Scientist: The target is a RICIN domain-containing protein from Nonomuraea, possibly just one domain of it. The site is a patch of strands and loops with a helical tryptophan, and the binder is a 63-residue minibinder.

Target: MRPALGRTALAIAAAAALTAAMVTPSQADASAATYFTLKNQDSGLCLDSNLNGSVYTMRCNGGHYQQWRFVDGQTTRQKLYKNRATGLCLINYMQNGVETGTCDATWWKQNWDSYSDGRIVCVTSSGVHWTLYDKRNSTGVFTTSGSVTPLSAAKWTRRNV

Starting binder: MTDEERFLASATPEEREFYRRYREFMRAEGIPLEDPKDTPEQGRAFRRFLYRYYGEPVPEELR

Co-folded model of the target and the binder:
Amino acid sequence: MRPALGRTALAIAAAAALTAAMVTPSQADASAATYFTLKNQDSGLCLDSNLNGSVYTMRCNGGHYQQWRFVDGQTTRQKLYKNRATGLCLINYMQNGVETGTCDATWWKQNWDSYSDGRIVCVTSSGVHWTLYDKRNSTGVFTTSGSVTPLSAAKWTRRNV
Amino acid sequence: MTDEERFLASATPEEREFYRRYREFMRAEGIPLEDPKDTPEQGRAFRRFLYRYYGEPVPEELR
Repeated sequence: MRPALGRTALAIAAAAALTAAMVTPSQADASAATYFTLKNQDSGLCLDSNLNGSVYTMRCNGGHYQQWRFVDGQTTRQKLYKNRATGLCLINYMQNGVETGTCDATWWKQNWDSYSDGRIVCVTSSGVHWTLYDKRNSTGVFTTSGSVTPLSAAKWTRRNV
Repeated sequence: MTDEERFLASATPEEREFYRRYREFMRAEGIPLEDPKDTPEQGRAFRRFLYRYYGEPVPEELR
């Protein structure tokens, strides 16, 4: 018989020995991530991805394919960007483009620094910084180790949904 | 122009310092910089560097 002890102002001390999945209802709160959009400051378009792992910008539409959340990365400072609709995470393949794929927090290609000025930067295994940008006059999303012109194309406004 | 040269041409002072310290650390760890590979050893070293750079304790599993 499961003790009825766990359903009130209950001290969950009793969970220690059984772990029985004395999973409290509060687990749902831990999974309720804050989702956000990423709007490019140059193009005015939102970062979008699909089930095939393509990454691009398009008009902001409020849909789940344009909503992202942080997943903890390699350190307390780096984050993965996980797409709400697909469950896939943003990957920096450098000159080979930007995609989403299965999230792996131990992989430097999926670890991003989010700067207060709106830049989103991946540091490669060689120590080179690659900055996410929306290519002017296109929907193409890329990274570069160089400067971005205009600088606003490398800046993203994060807005909680 | 190499990706490294392109990066250094426009790097901020903070990015240059990160880069300098990173390369010093990896050399001290014996990780080749001229042929960087996605190896578990390199990944662990990179993570150790990041914790040190940000002034955070290095987790035991990385040591």

Colleague: All structures and binding changes here come from prediction, with nothing measured in a lab.

Scientist: What happens with tyrosine 54 to arginine? In the binder's third helix, Tyr54 rests against the target's Arg77.

Colleague: The predicted effect is strongly negative, and the mutant has no reliable pose. Placing a positive charge beside Arg77 may cause repulsion.

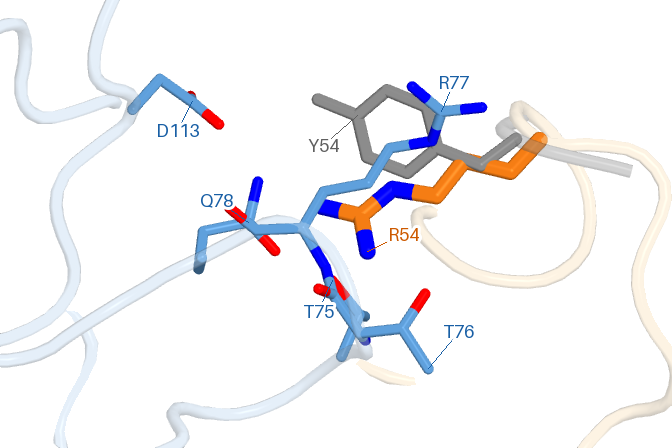
Tyrosine 54 to arginine on the earlier pose near Arg77, with the old side chain gray, the new one orange and target residues blue. These views use one predicted model apiece and draw its polar contacts as dashes; the text follows the consensus of the predictions, so the two can differ.

Scientist: And glutamate 15 to leucine, in the second helix? Glu15 forms a salt bridge with the target's Arg119 and touches His129.

Colleague: That is expected to reduce affinity sharply. The binding position becomes uncertain, probably because leucine cannot pair with the arginine's charge.

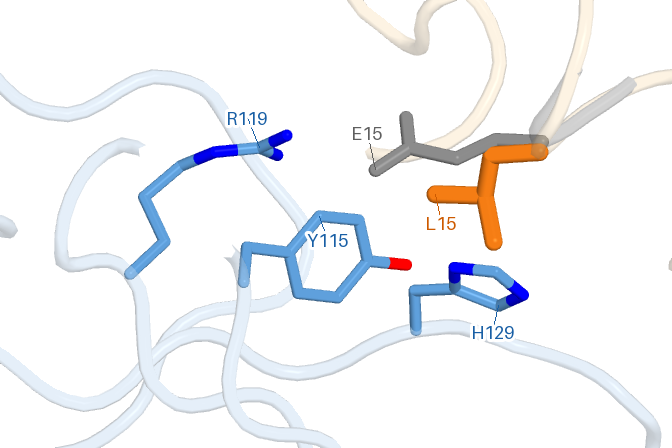
Glutamate 15 to leucine, overlaid on the earlier pose near Arg119 and His129.

Scientist: Take arginine 47 to lysine with tyrosine 54 to leucine. These third-helix residues contact the target's Gln74 and Arg77, respectively.

Colleague: The mutant ranks far lower, without a dependable placement. Both swaps remove flat groups suited to stacking, but their effects can't be separated.

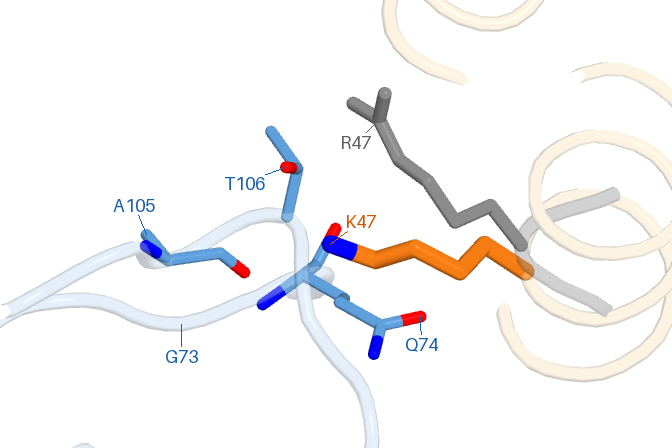
Arginine 47 to lysine, overlaid on the earlier pose near Gln74.

Scientist: What about arginine 27 to alanine with aspartate 38 to serine? Arg27, in the second helix, has no consistent target contact. Asp38, in a loop, hydrogen-bonds to the target's Trp107 and Trp108.

Colleague: It is a much poorer predicted binder, and its pose is unresolved. Serine may not replace those bonds, though Arg27 could also matter to the binder's fold.

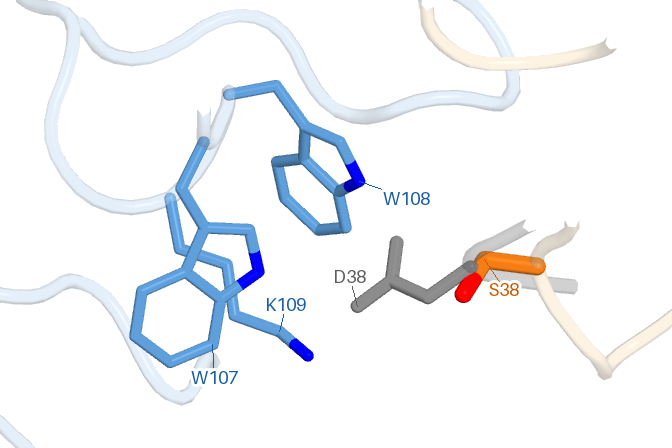
Aspartate 38 to serine, overlaid on the earlier pose near Trp107 and Trp108.

Scientist: Suppose the partner of the target's Arg119 stays polar, with glutamate 15 to histidine?

Colleague: This is computed to be highly unfavorable, again with no trustworthy pose. Histidine and leucine both lack the negative charge, which suggests the salt bridge matters.

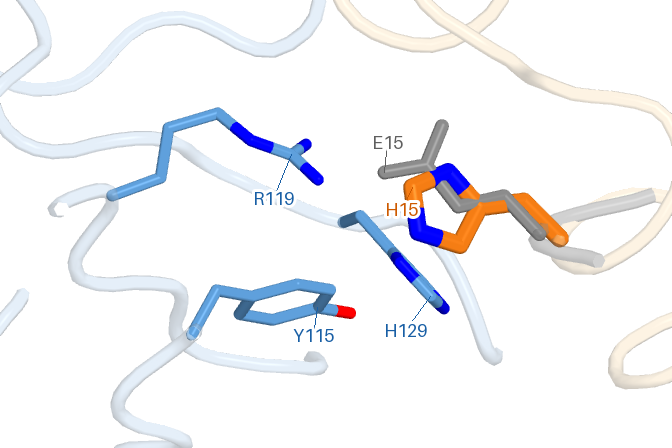
Glutamate 15 to histidine, overlaid on the earlier pose near Arg119 and His129.

Scientist: How does tyrosine 54 to phenylalanine fare, at the contact with the target's Arg77?

Colleague: It ranks far lower and cannot be placed with confidence. Only a hydroxyl is removed, and the starting contacts don't explain so large a drop.

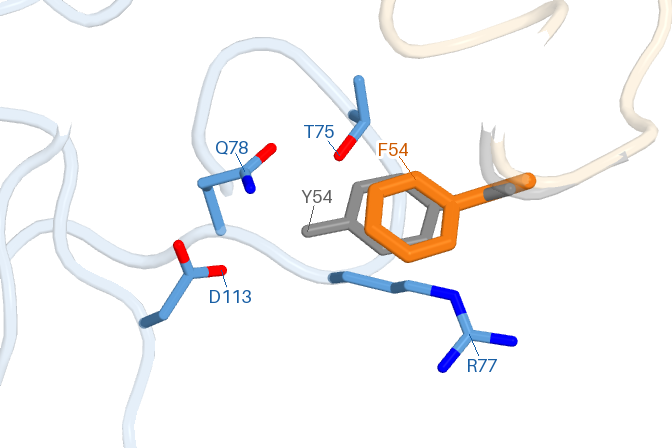
Tyrosine 54 to phenylalanine, overlaid on the earlier pose near Arg77.

Scientist: And leucine 50 to tyrosine? Leu50, in the third helix, lies against the target's Thr75.

Colleague: The swap is expected to enhance affinity greatly, and this mutant becomes the current lead. Tyr50 keeps Thr75, reaches Gln78 and hydrogen-bonds to Asp113, while the binder's Tyr51 picks up Thr76. The ring likely covers more surface while carrying a hydroxyl out to the aspartate.

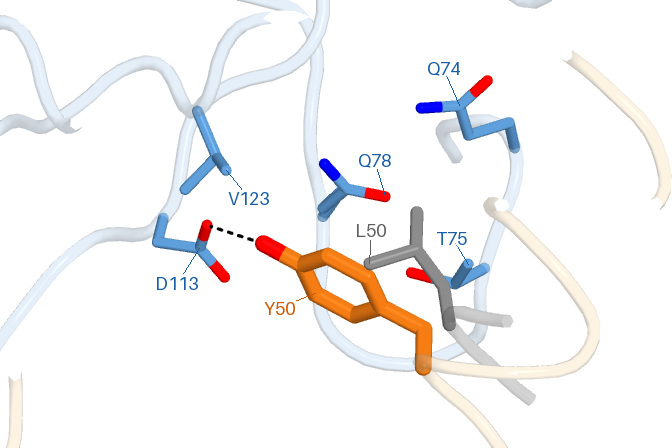
Leucine 50 to tyrosine, with Thr75, Gln78 and Asp113.

Scientist: On that lead, consider tyrosine 22 to serine with glutamate 56 to glutamine. Tyr22, in the second helix, covers the target's Ser125 through Gly127 and bonds to the Ser125 backbone. Glu56, in a loop, hydrogen-bonds to Thr76.

Colleague: The predicted effect is very negative. Gln56 keeps its bond, but Ser22 only grazes Ser126 and Gly127. Losing the ring's coverage is a plausible cause, although neither swap is isolated.

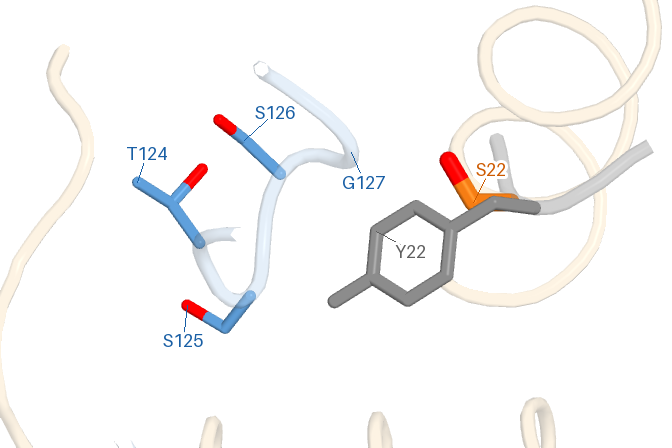
Tyrosine 22 to serine, with Ser125, Ser126 and Gly127.

Scientist: What of aspartate 38 to glycine with tyrosine 54 to phenylalanine? Asp38 bonds to the target's Trp108, and Tyr54 meets Arg77.

Colleague: That mutant ranks below the current lead. Phe54 still meets Arg77, but Gly38 hardly reaches Trp108, and the binder's Tyr50 trades packing on Asp113 for Arg77. The missing tryptophan bond may contribute.

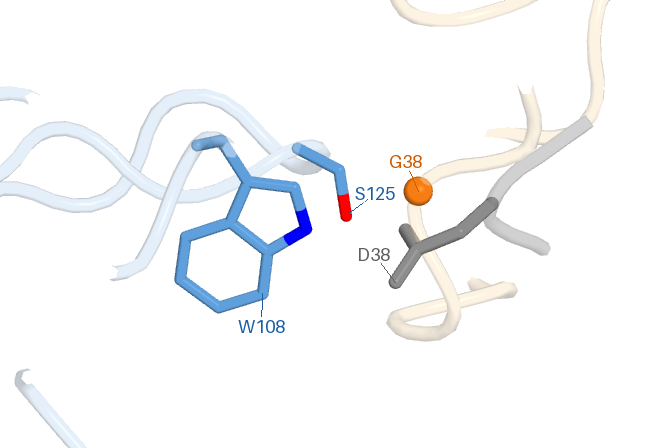
Aspartate 38 to glycine, with Trp108 and Ser125.

Scientist: Now phenylalanine 7 to asparagine with tyrosine 50 to lysine? Phe7, in the first helix, sits against the target's Val128, His129 and Ser145. Tyr50 spans Thr75, Gln78 and Asp113.

Colleague: Together they are computed to be very unfavorable, leaving the pose in doubt. Two separate patches lose their aromatic cover, so either could be responsible.

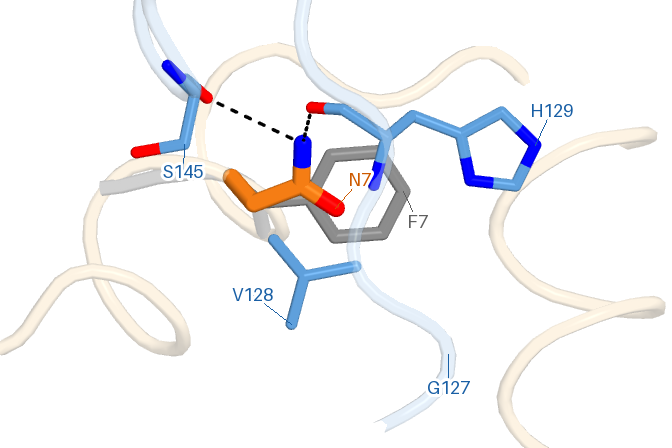
Phenylalanine 7 to asparagine, with Val128, His129 and Ser145.

Scientist: And glutamine 42 to asparagine? From the third helix, Gln42 touches the target's Ser125.

Colleague: It is a poorer predicted binder. Asn42 makes no lasting contact, presumably being too short, while the binder's Pro36 meets Ser125 instead. That small exchange may not fully explain the drop.

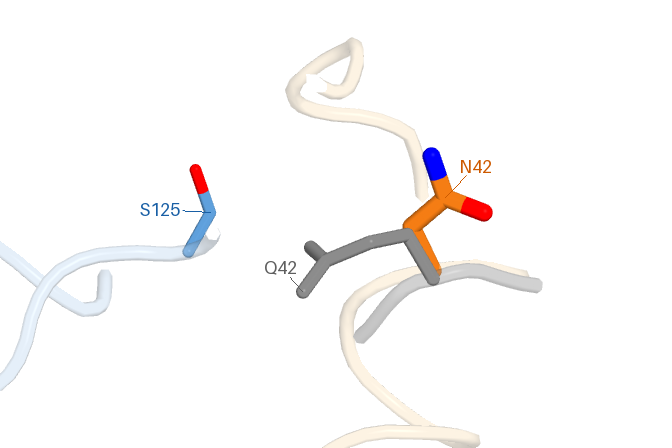
Glutamine 42 to asparagine, with Ser125.

Scientist: What if phenylalanine 7 to asparagine comes with tyrosine 54 to glutamine? Those rings face the target's Val128 patch and Arg77, respectively.

Colleague: Predicted affinity falls steeply, and no convincing pose emerges. Small amides may be poor substitutes for rings here, but the blame can't be divided.

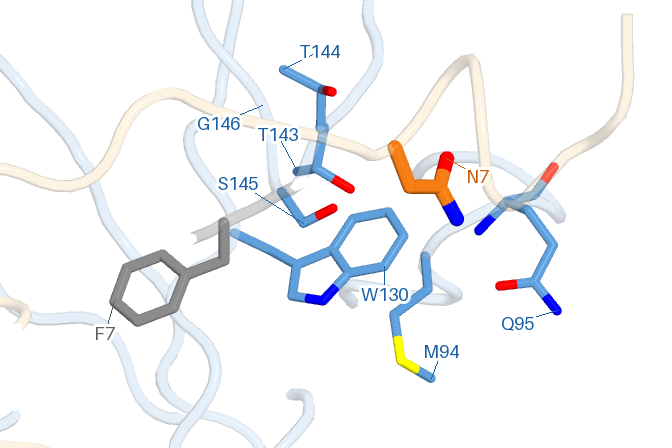
Phenylalanine 7 to asparagine, overlaid on the earlier pose near Trp130 and Ser145.

Scientist: How about arginine 6 to glutamate with phenylalanine 18 to glutamate? Arg6, in the first helix, touches the target's Ser145 and Gly146. Phe18, in the second, lies on Val123 and His129.

Colleague: The mutant ranks about level with the current lead, which stays. Glu6 hydrogen-bonds to Ser145, while Glu18 only brushes its neighbors. The new bond might offset lost packing, or both positions may be tolerant.

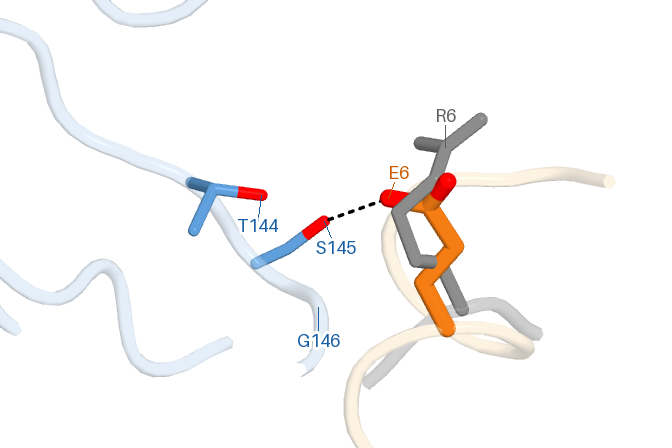
Arginine 6 to glutamate, with Ser145 and Gly146.

Scientist: And tyrosine 50 to methionine, where the ring covers the target's Thr75 and Gln78 and the hydroxyl bonds to Asp113?

Colleague: The predicted effect is strongly negative, with no settled pose. Like leucine, methionine offers neither ring nor hydroxyl, which probably accounts for it.

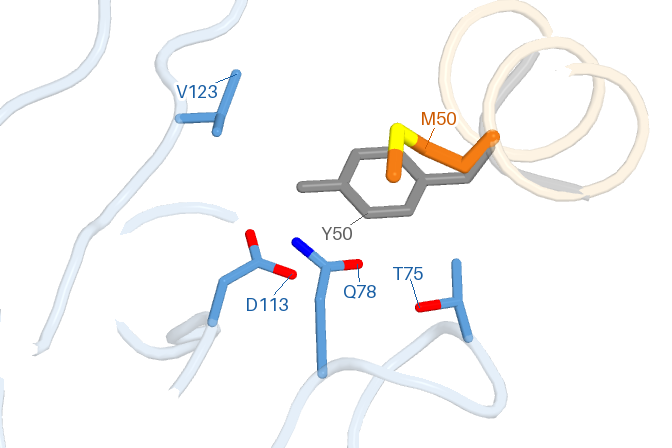
Tyrosine 50 to methionine, overlaid on the earlier pose near Thr75, Gln78 and Asp113.

Scientist: What does tyrosine 50 to serine do at that same patch?

Colleague: It ranks far lower. Ser50 touches only Thr75, and the binder's Phe46 leaves Gln74 and Val123 for Gln78. A hydroxyl apparently needs tyrosine's length to reach Asp113.

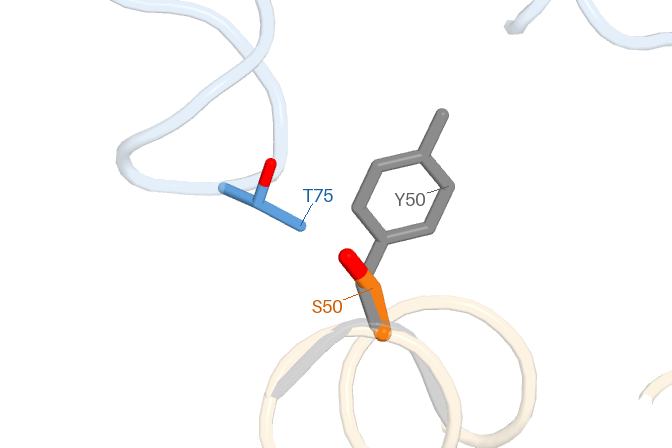
Tyrosine 50 to serine, with the old binder overlaid on the new pose near Thr75.

Scientist: Consider glutamate 4 to tyrosine. In the first helix, Glu4 just skims the target's Val128.

Colleague: That is expected to reduce affinity substantially. Tyr4 also only skims Val128, and the minor contact shifts elsewhere offer no clear explanation.

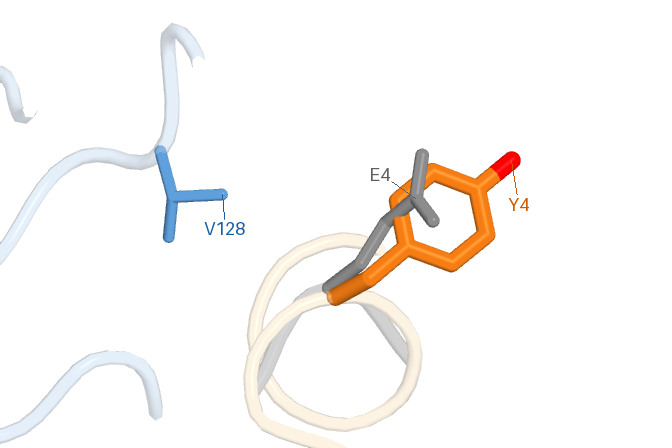
Glutamate 4 to tyrosine, with Val128.

Scientist: And tyrosine 54 to phenylalanine with glutamate 56 to serine? Tyr54 contacts the target's Arg77, and Glu56 bonds to Thr76.

Colleague: The predicted effect is positive, making this mutant the current lead. Phe54 keeps Arg77, while Ser56 has no regular contact. The binder's Tyr51 gains a bond to the Thr76 backbone, Tyr50 reaches Arg77, and Arg47 meets Thr75, though Gln42 leaves Ser125. The third helix may sit more snugly against this target loop. Neither swap earns the credit alone, and Phe54's earlier results suggest that context matters.

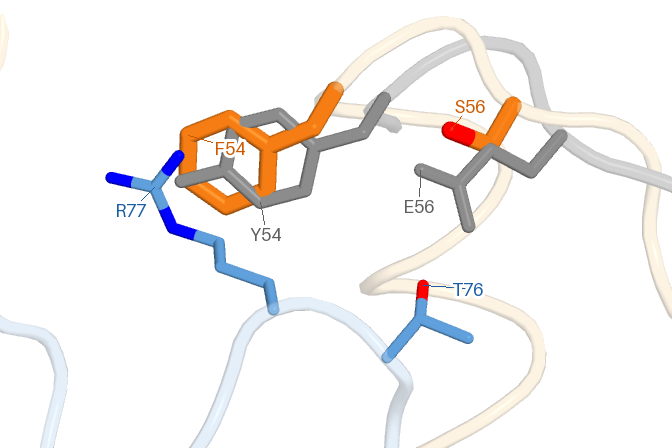
Tyrosine 54 to phenylalanine and glutamate 56 to serine, with Thr76 and Arg77.

Scientist: Which design is best overall?

Colleague: That one, carrying leucine 50 to tyrosine, tyrosine 54 to phenylalanine and glutamate 56 to serine. It ranks far above the start, with a confidently predicted interface.

Final binder: MTDEERFLASATPEEREFYRRYREFMRAEGIPLEDPKDTPEQGRAFRRFYYRYFGSPVPEELR

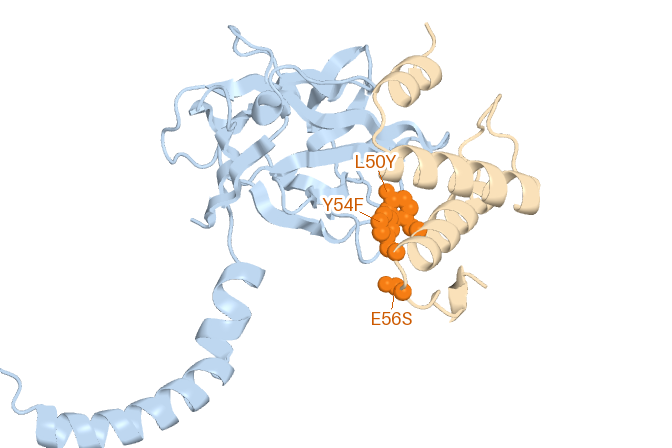
The final complex, with the target pale blue, the binder pale orange and side chains that differ from the start as orange spheres.

Scientist: So what does this target want from a binder?

Colleague: The predictions most clearly favor tyrosine at binder position 50, spanning the target's Thr75 and Gln78 to bond with Asp113, and glutamate at 15, paired with Arg119. They lean toward a ring at 54 against Arg77, with phenylalanine favored only alongside Tyr50 and Ser56. Paired swaps suggest, less firmly, keeping Phe7 on Val128 and His129, Tyr22 over Ser125 through Gly127, and Asp38 by Trp108. Positions 6 and 18 tolerate a joint change to glutamate, and 56 need not contact the target.

The predictions disfavor losing the charge at 15, shorter or nonaromatic side chains at 50, arginine at 54, asparagine at 42 and tyrosine at 4.